# Nanobody mutations at the surface of a Dabb family protein

The target was a Dabb family protein, or possibly one domain of it, from an Actinomycetota bacterium.

Target sequence: MITHVVMMKLHDPADRVEAATRLRSMQGQIPELLSVEVLIDSLGRDGCFDLVLRSTHTDEHGLIGYLEHPVHQELLAWLRPRLADRAVVDAQ

Starting nanobody (VHH) binder: EVQLVESGGGLVQPGGSLRLSCAASGFDVFDYGIAWFRQAPGKEREGVSGIIRILGRTYYADSVKGRFTISSDNAKNTVYLQMNSLRPEDTAVYYCARVKLTPSESVSDLKPDYWGKGTLVTVSS

The two are predicted to dock like this:
């Protein structure tokens, strides 16, 4: 099982709640997405990212299937122009 | 529309360095793969290097390992190929391409779906 973790910095931190809502909504719409959790930064320190997504997938083919899934791609089309930065960790 | 625009090619002496740039539009380089291919006169186009940021992977052909370094600047949506210790056999047209996501670790398994127009690199002895 792969745990996919993405930290996200937004151009406008006010978008955090809508971004989290959209990310969480993928639950149940993508067979390759076994689970999704989203945490929102609440302390607002200058050096912190704004939110983190943690998702789980059966294996690397499952992770790729999730990344390529139309539901994820449609969400990413909304999210991408709002992203200032991302960092990724994949763990087994 | 997916577009890929290469730059940074030119004439360089053996042992010299060049940095190629691939400016992408129509997609985010973080979410897809970008790879460099090259074609010398009379030879088949071959994979040189690739990067897939969302999967944390970089790729190098054996002939360029230790000499070439691929990187990305996601804020500029641009991928770079730093080419050091250049040799006459590195002379080719270098193409930037978008590649499909893959679990493979081999540069030969990178599958392009969009191509740039190419930039000429000449290493003269």
């Amino acid at each position: 099982m792969i745990t996919h973790v993405v930290m996200m910095k937004l151009h406008d931190p006010a978008d955090r709640v809508e971004a989290a809502t959209r990310l969480r909504s993928m639950q149940g719409q993508i067979p390759e997405l076994l689970s999704v959790e989203v945490l929102i930064d609440s302390l607002g320190r200058d050096g912190c990212f704004d939110l983190v997504l943690r998702s789980t997938h059966t294996d690397e083919h499952g992770l790729i299937g999730y990344l390529e899934h139309p539901v994820h791609q449609e969400l990413l089309a909304w999210l991408r122009p709002r992203l200032a930065d991302r960092a990724v960790v994949d763990a087994q | 529309e997916v577009q890929l625009v290469e730059s940074g090619g030119g004439l360089v002496q053996p042992g010299g360095s060049l940095r190629l740039s691939c400016a992408a539009s129509g997609f985010d380089v973080f979410d897809y793969g970008i790879a460099w291919f090259r074609q010398a006169p009379g030879k088949e186009r071959e994979g040189v290097s690739g990067i897939i940021r969302i999967l944390g992977r970089t790729y190098y052909a054996d002939s360029v390992k230790g000499r070439f370094t691929i990187s990305s600047d996601n804020a500029k949506n641009t991928v770079y190929l730093q080419m050091n210790s250049l040799r006459p056999e590195d002379t080719a047209v270098y193409y930037c391409a978008r590649v499909k996501l893959t679990p493979s670790e081999s540069v030969s398994d990178l599958k392009p779906d969009y191509w740039g127009k190419g930039t000429l690199v000449t290493v003269s002895s």

The target site comprised helical residues Glu60, His61, Leu63, Ile64, Leu67, Glu68, Leu76 and Arg80, and strand residues His4, Arg86, Val88 and Asp90. Numbering is sequential along each chain rather than by an antibody scheme. All structures and outcomes were computed predictions, untested by experiment. Each trial mutated the best binder so far, termed the template, and was compared with it.

## CDR1 and CDR3 contacts

Trial 1 introduced Y32A in CDR1, where the tyrosine had grazed target Gln73. Binding was predicted to be tighter, and the variant became the template. Ala32 made no persistent target contact, so the contacts did not explain the gain.

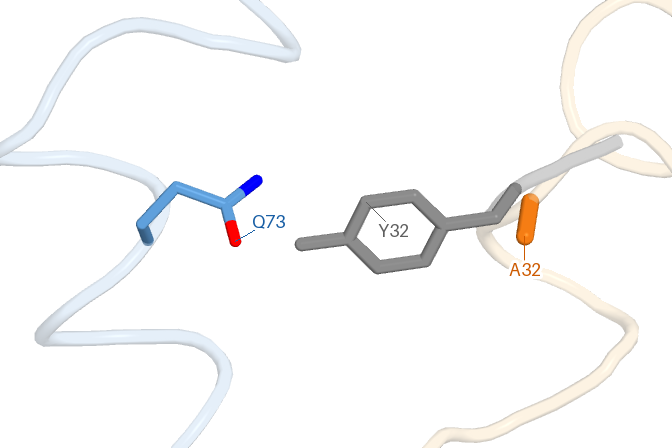
Y32A near target Gln73, with the old side chain in gray, the new one in orange and target residues in blue. Throughout, dashed lines are the polar contacts of just the one model drawn; the text counts only contacts that most of the models share.

Trial 2 combined L101I+T102L+P103R in CDR3. Binder Leu101 had rested on target Ile64 and Leu67, Thr102 had brushed Ile64, and Pro103 had lain against Glu60, His61 and Ile64. The computed verdict was strong destabilization of binding. No reliable pose emerged; disrupted packing along the helix was plausible, but no single mutation could be blamed.

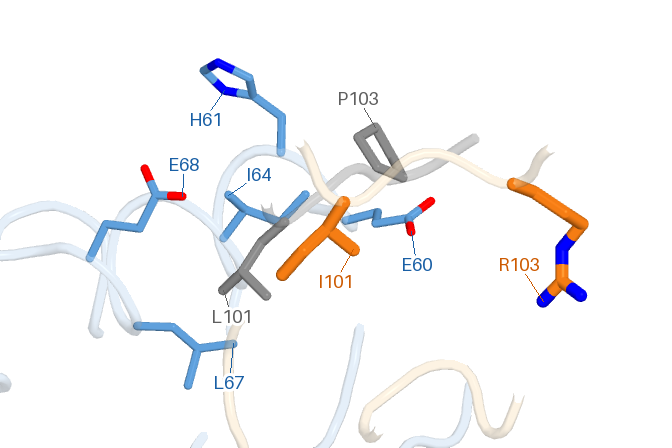
L101I and P103R with target Glu60, His61, Ile64 and Leu67.

Trial 3 applied F30Q+D31I+T102V. Binder Phe30 had packed against target Arg86 and Val88, Asp31 had contacted Leu76 and formed salt bridges with Arg80 and Arg86, and Thr102 had skimmed Ile64. Predicted affinity was greatly lowered. The binder could not be placed confidently, perhaps because an aromatic ring and a complementary charge were removed together.

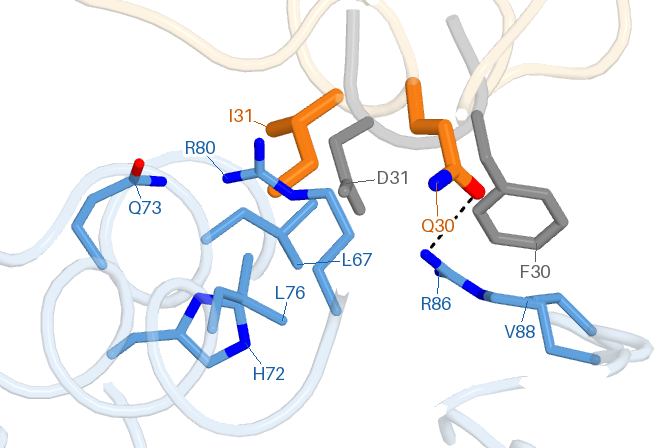
F30Q and D31I with target Leu76, Arg80, Arg86 and Val88.

Trial 4 made I34M+R57K+P103V. Binder Ile34 in CDR1 had lacked a stable target contact, Arg57 in CDR2 had paired with target Glu60, and Pro103 had met target Glu60, His61 and Ile64. The modelled consequence for complex formation was a gain, and all three mutations were carried forward. Met34 remained out of contact, Lys57 kept the salt bridge, and Val103 retained Glu60 and His61 but not Ile64. Binder Glu105 also approached the like-charged target Glu60. These contacts offered no clear explanation, and this trial alone could not apportion credit.

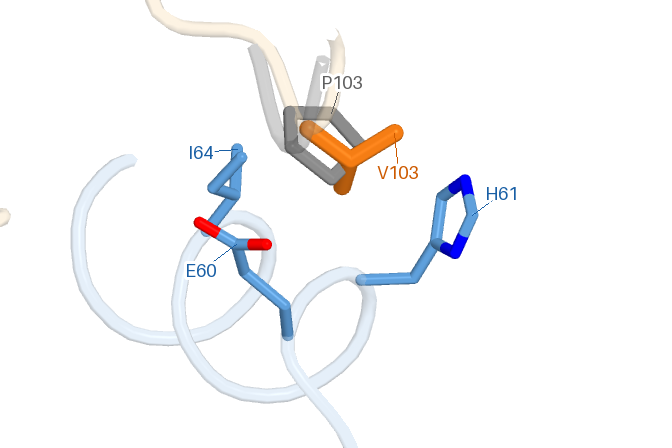
P103V with target Glu60, His61 and Ile64.

## CDR2 between strand and helix

Trial 5 introduced R53L, replacing an arginine that had lightly touched target Arg86. Binding was predicted to be looser than the template's. Leu53 found no lasting contact, and binder Ile54 lost its packing against target His4, while binder Leu101 gained target Glu68 and binder Glu105 left the vicinity of target Glu60. Arg53 may therefore have helped to position the loop.

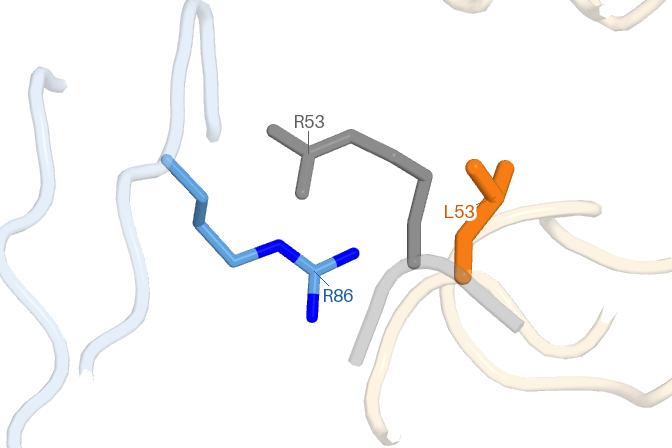
R53L beside target Arg86.

Trial 6 tested L55F, where the leucine had nestled against target Leu63, Ile64 and Leu67. The mutation was computed to be severely destabilizing for binding. No dependable pose was obtained, suggesting that this hydrophobic patch accommodated a rigid ring poorly.

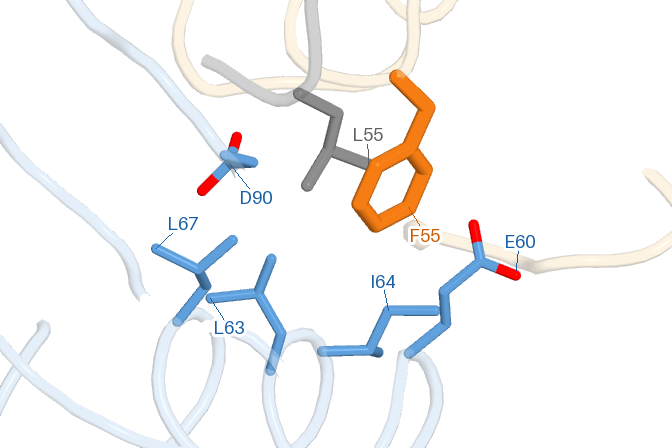
L55F with target Glu60, Leu63, Ile64 and Leu67.

Trial 7 considered L55M, replacing the same leucine on target Leu63, Ile64 and Leu67. Predicted affinity was raised, and the mutation entered the template. Met55 preserved those contacts and also reached target Glu60. Its longer, unbranched side chain probably followed the helix surface better than either leucine or phenylalanine.

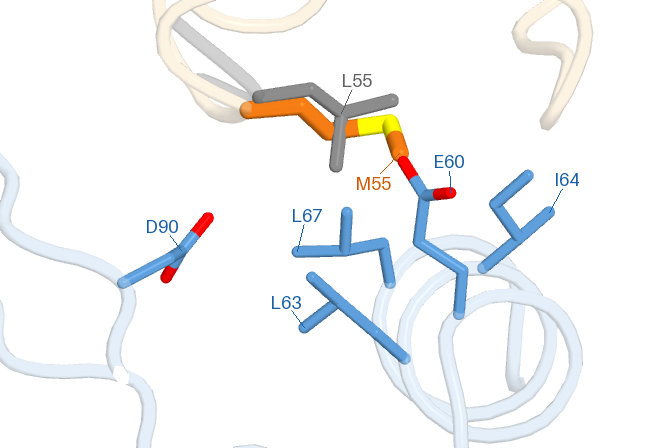
L55M with target Glu60, Leu63, Ile64 and Leu67.

## CDR3 along the helix

Trial 8 made T102F, where the threonine had only brushed target Ile64. The expected consequence for complex formation was a large loss. Phe102 touched Ile64 just as lightly. Binder Leu101 and Val103 picked up target Glu68 and Ile64, respectively, but binder Ile54 lost target His4. The ring may have shifted the binder without adding useful packing of its own.

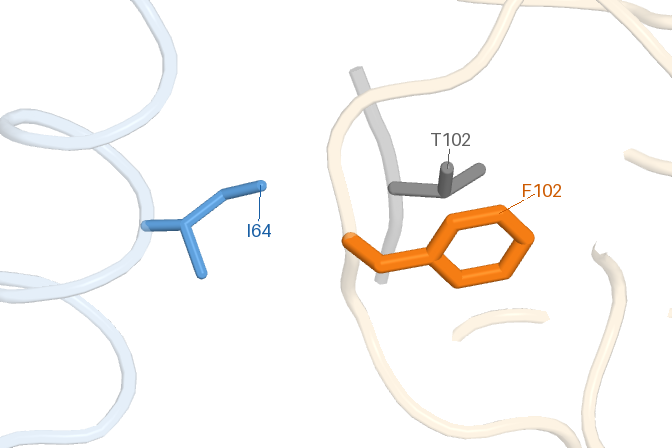
T102F beside target Ile64.

Trial 9 introduced V103W, where the valine had sat against target Glu60 and His61. Binding was predicted to be far looser. Trp103 kept only Glu60, probably because the indole was too bulky for the space that valine had occupied.

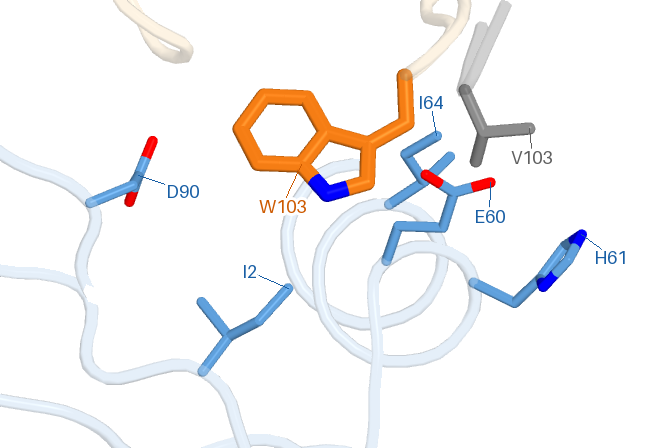
V103W with target Ile2, Glu60, His61, Ile64 and Asp90.

Trial 10 tested V103L at the same contact with target Glu60 and His61. The computed effect on binding was strongly destabilizing. The complex had no well-defined pose; leucine's extra length and different branching may have fitted poorly despite its similar hydrophobicity.

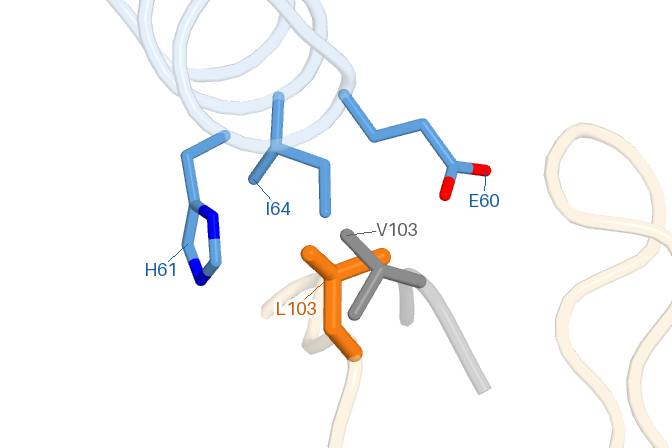
V103L with target Glu60, His61 and Ile64.

## Charged residues and their neighbors

Trial 11 considered R53H in CDR2, where the arginine now grazed target Arg86 and Val88. Relative to the template, predicted affinity was sharply lowered. No trustworthy pose remained. The slight contacts of Arg53 did not explain so large an effect, which, as with R53L, suggested an indirect role.

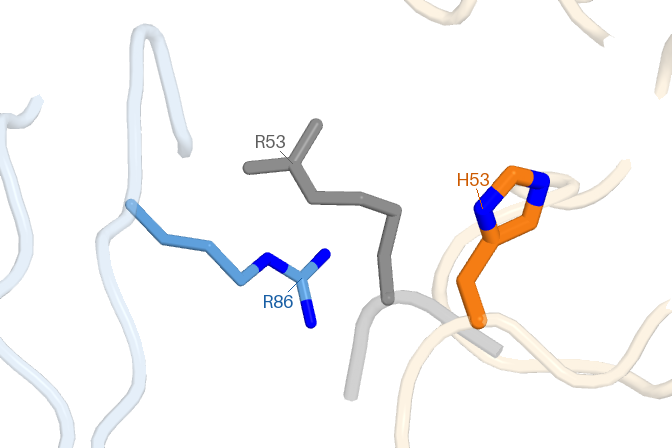
R53H beside target Arg86.

Trial 12 combined D31S+I54V+T102P across the three loops. Binder Asp31 had engaged target Leu76, Arg80 and Arg86, Ile54 had leaned on His4 and Leu67, and Thr102 had skimmed Ile64. The modelled result was a large loss in complex formation. The binder's placement became uncertain; lost charge, reduced packing or a proline-constrained backbone could each have contributed.

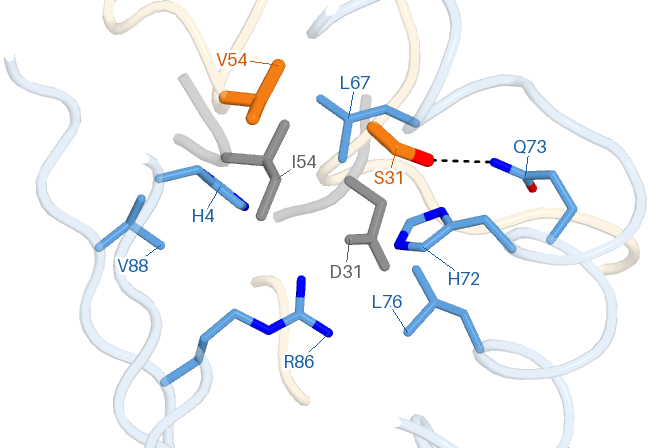
D31S and I54V with target His4, Leu67, Leu76 and Arg86.

Trial 13 made the CDR2 reversion K57R, where the lysine had formed a salt bridge with target Glu60. Binding was predicted to be looser. Arg57 kept the bridge, and binder Glu105 no longer lay near Glu60, so the contacts did not account for the loss. The comparison nevertheless isolated a preference for lysine in this template.

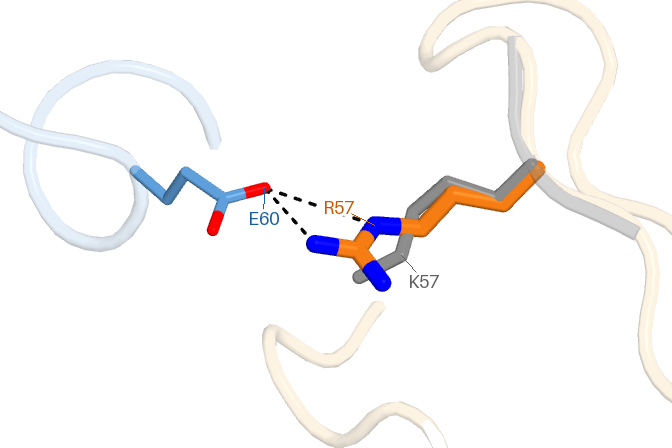
K57R beside target Glu60.

Trial 14 tested D31N in CDR1, where the aspartate had touched target Leu76 and paired with Arg80 and Arg86. The computed verdict was severe destabilization of binding. No reliable pose was found. Because asparagine is similar in size but neutral, the result pointed to a need for negative charge beside the target arginines.

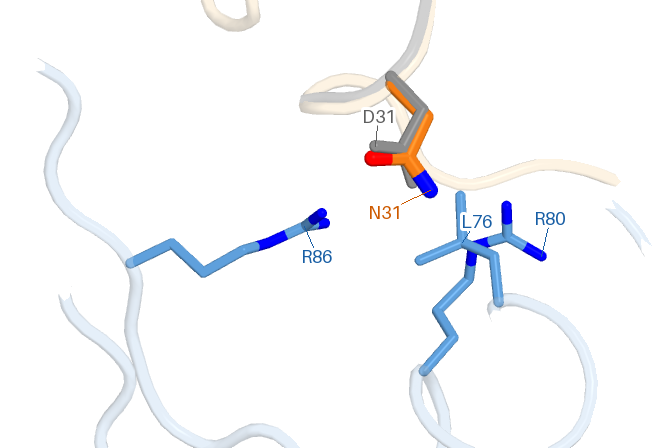
D31N, laid onto the earlier design's pose, with target Leu76, Arg80 and Arg86.

Trial 15 applied D31L+L101W+V103H. Binder Asp31 had contacted target Leu76, Arg80 and Arg86, Leu101 had covered Ile64 and Leu67, and Val103 had met Glu60 and His61. Predicted affinity was greatly lowered. The binder could not be positioned with confidence, consistent with earlier results for charge removal at position 31 and enlargement at 103. The contribution of L101W could not be separated.

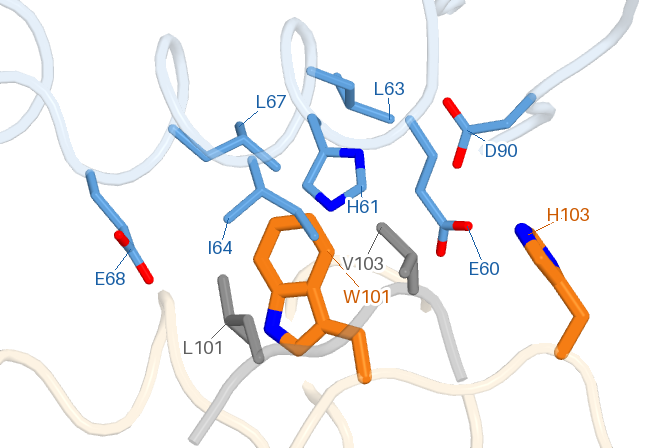
L101W and V103H with target Glu60, His61, Ile64 and Leu67.

Trial 16 introduced V103I in CDR3, extending the valine that had rested on target Glu60 and His61. The expected consequence for complex formation was a loss. Ile103 kept the same partners, so the contacts gave no explanation. Its added bulk may have been unfavorable, while valine-like branching perhaps made it less disruptive than leucine.

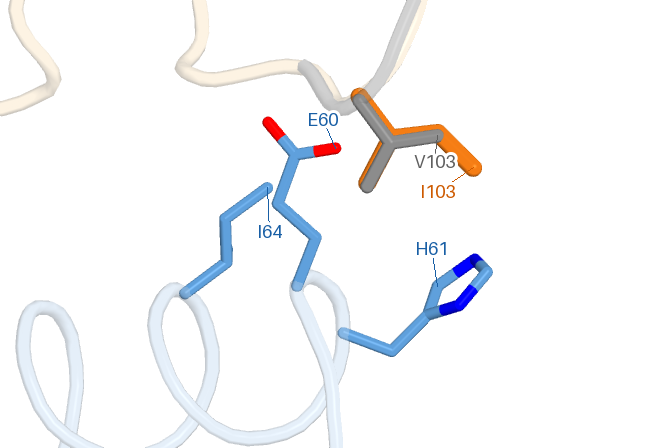
V103I with target Glu60, His61 and Ile64.

## The interface as a whole

The best design was that of trial 7, carrying Y32A+I34M+L55M+R57K+P103V. It was predicted to bind far better than the starting nanobody, with a confidently modelled interface.

Final sequence: EVQLVESGGGLVQPGGSLRLSCAASGFDVFDAGMAWFRQAPGKEREGVSGIIRIMGKTYYADSVKGRFTISSDNAKNTVYLQMNSLRPEDTAVYYCARVKLTVSESVSDLKPDYWGKGTLVTVSS

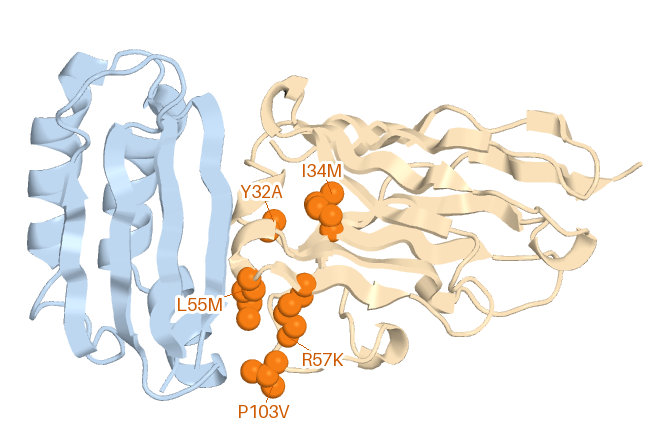
The final complex, with the target in pale blue, the binder in pale orange and side chains that differ from the start as orange spheres.

The predictions favored a binder that presented acidic side chains to the target arginines and closely fitting aliphatic ones to the helix. In CDR1, Asp28 and Asp31 paired with target Arg80 and Arg86, while Phe30 covered target Arg86 and Val88; of these, only Asp31 was tested alone. In CDR2, Ile54 packed against target His4 and Leu67, flexible methionine was preferred at position 55 on the hydrophobic patch, and lysine was preferred to arginine at 57, opposite target Glu60. In CDR3, Leu101 covered target Ile64 and Leu67, and compact Val103 suited the surface at target Glu60 and His61. At the periphery, alanine was favored over tyrosine at binder position 32.

The predictions disfavored neutralizing binder Asp31, replacing Arg53 with leucine or histidine, placing phenylalanine at 55 or 102, and enlarging Val103.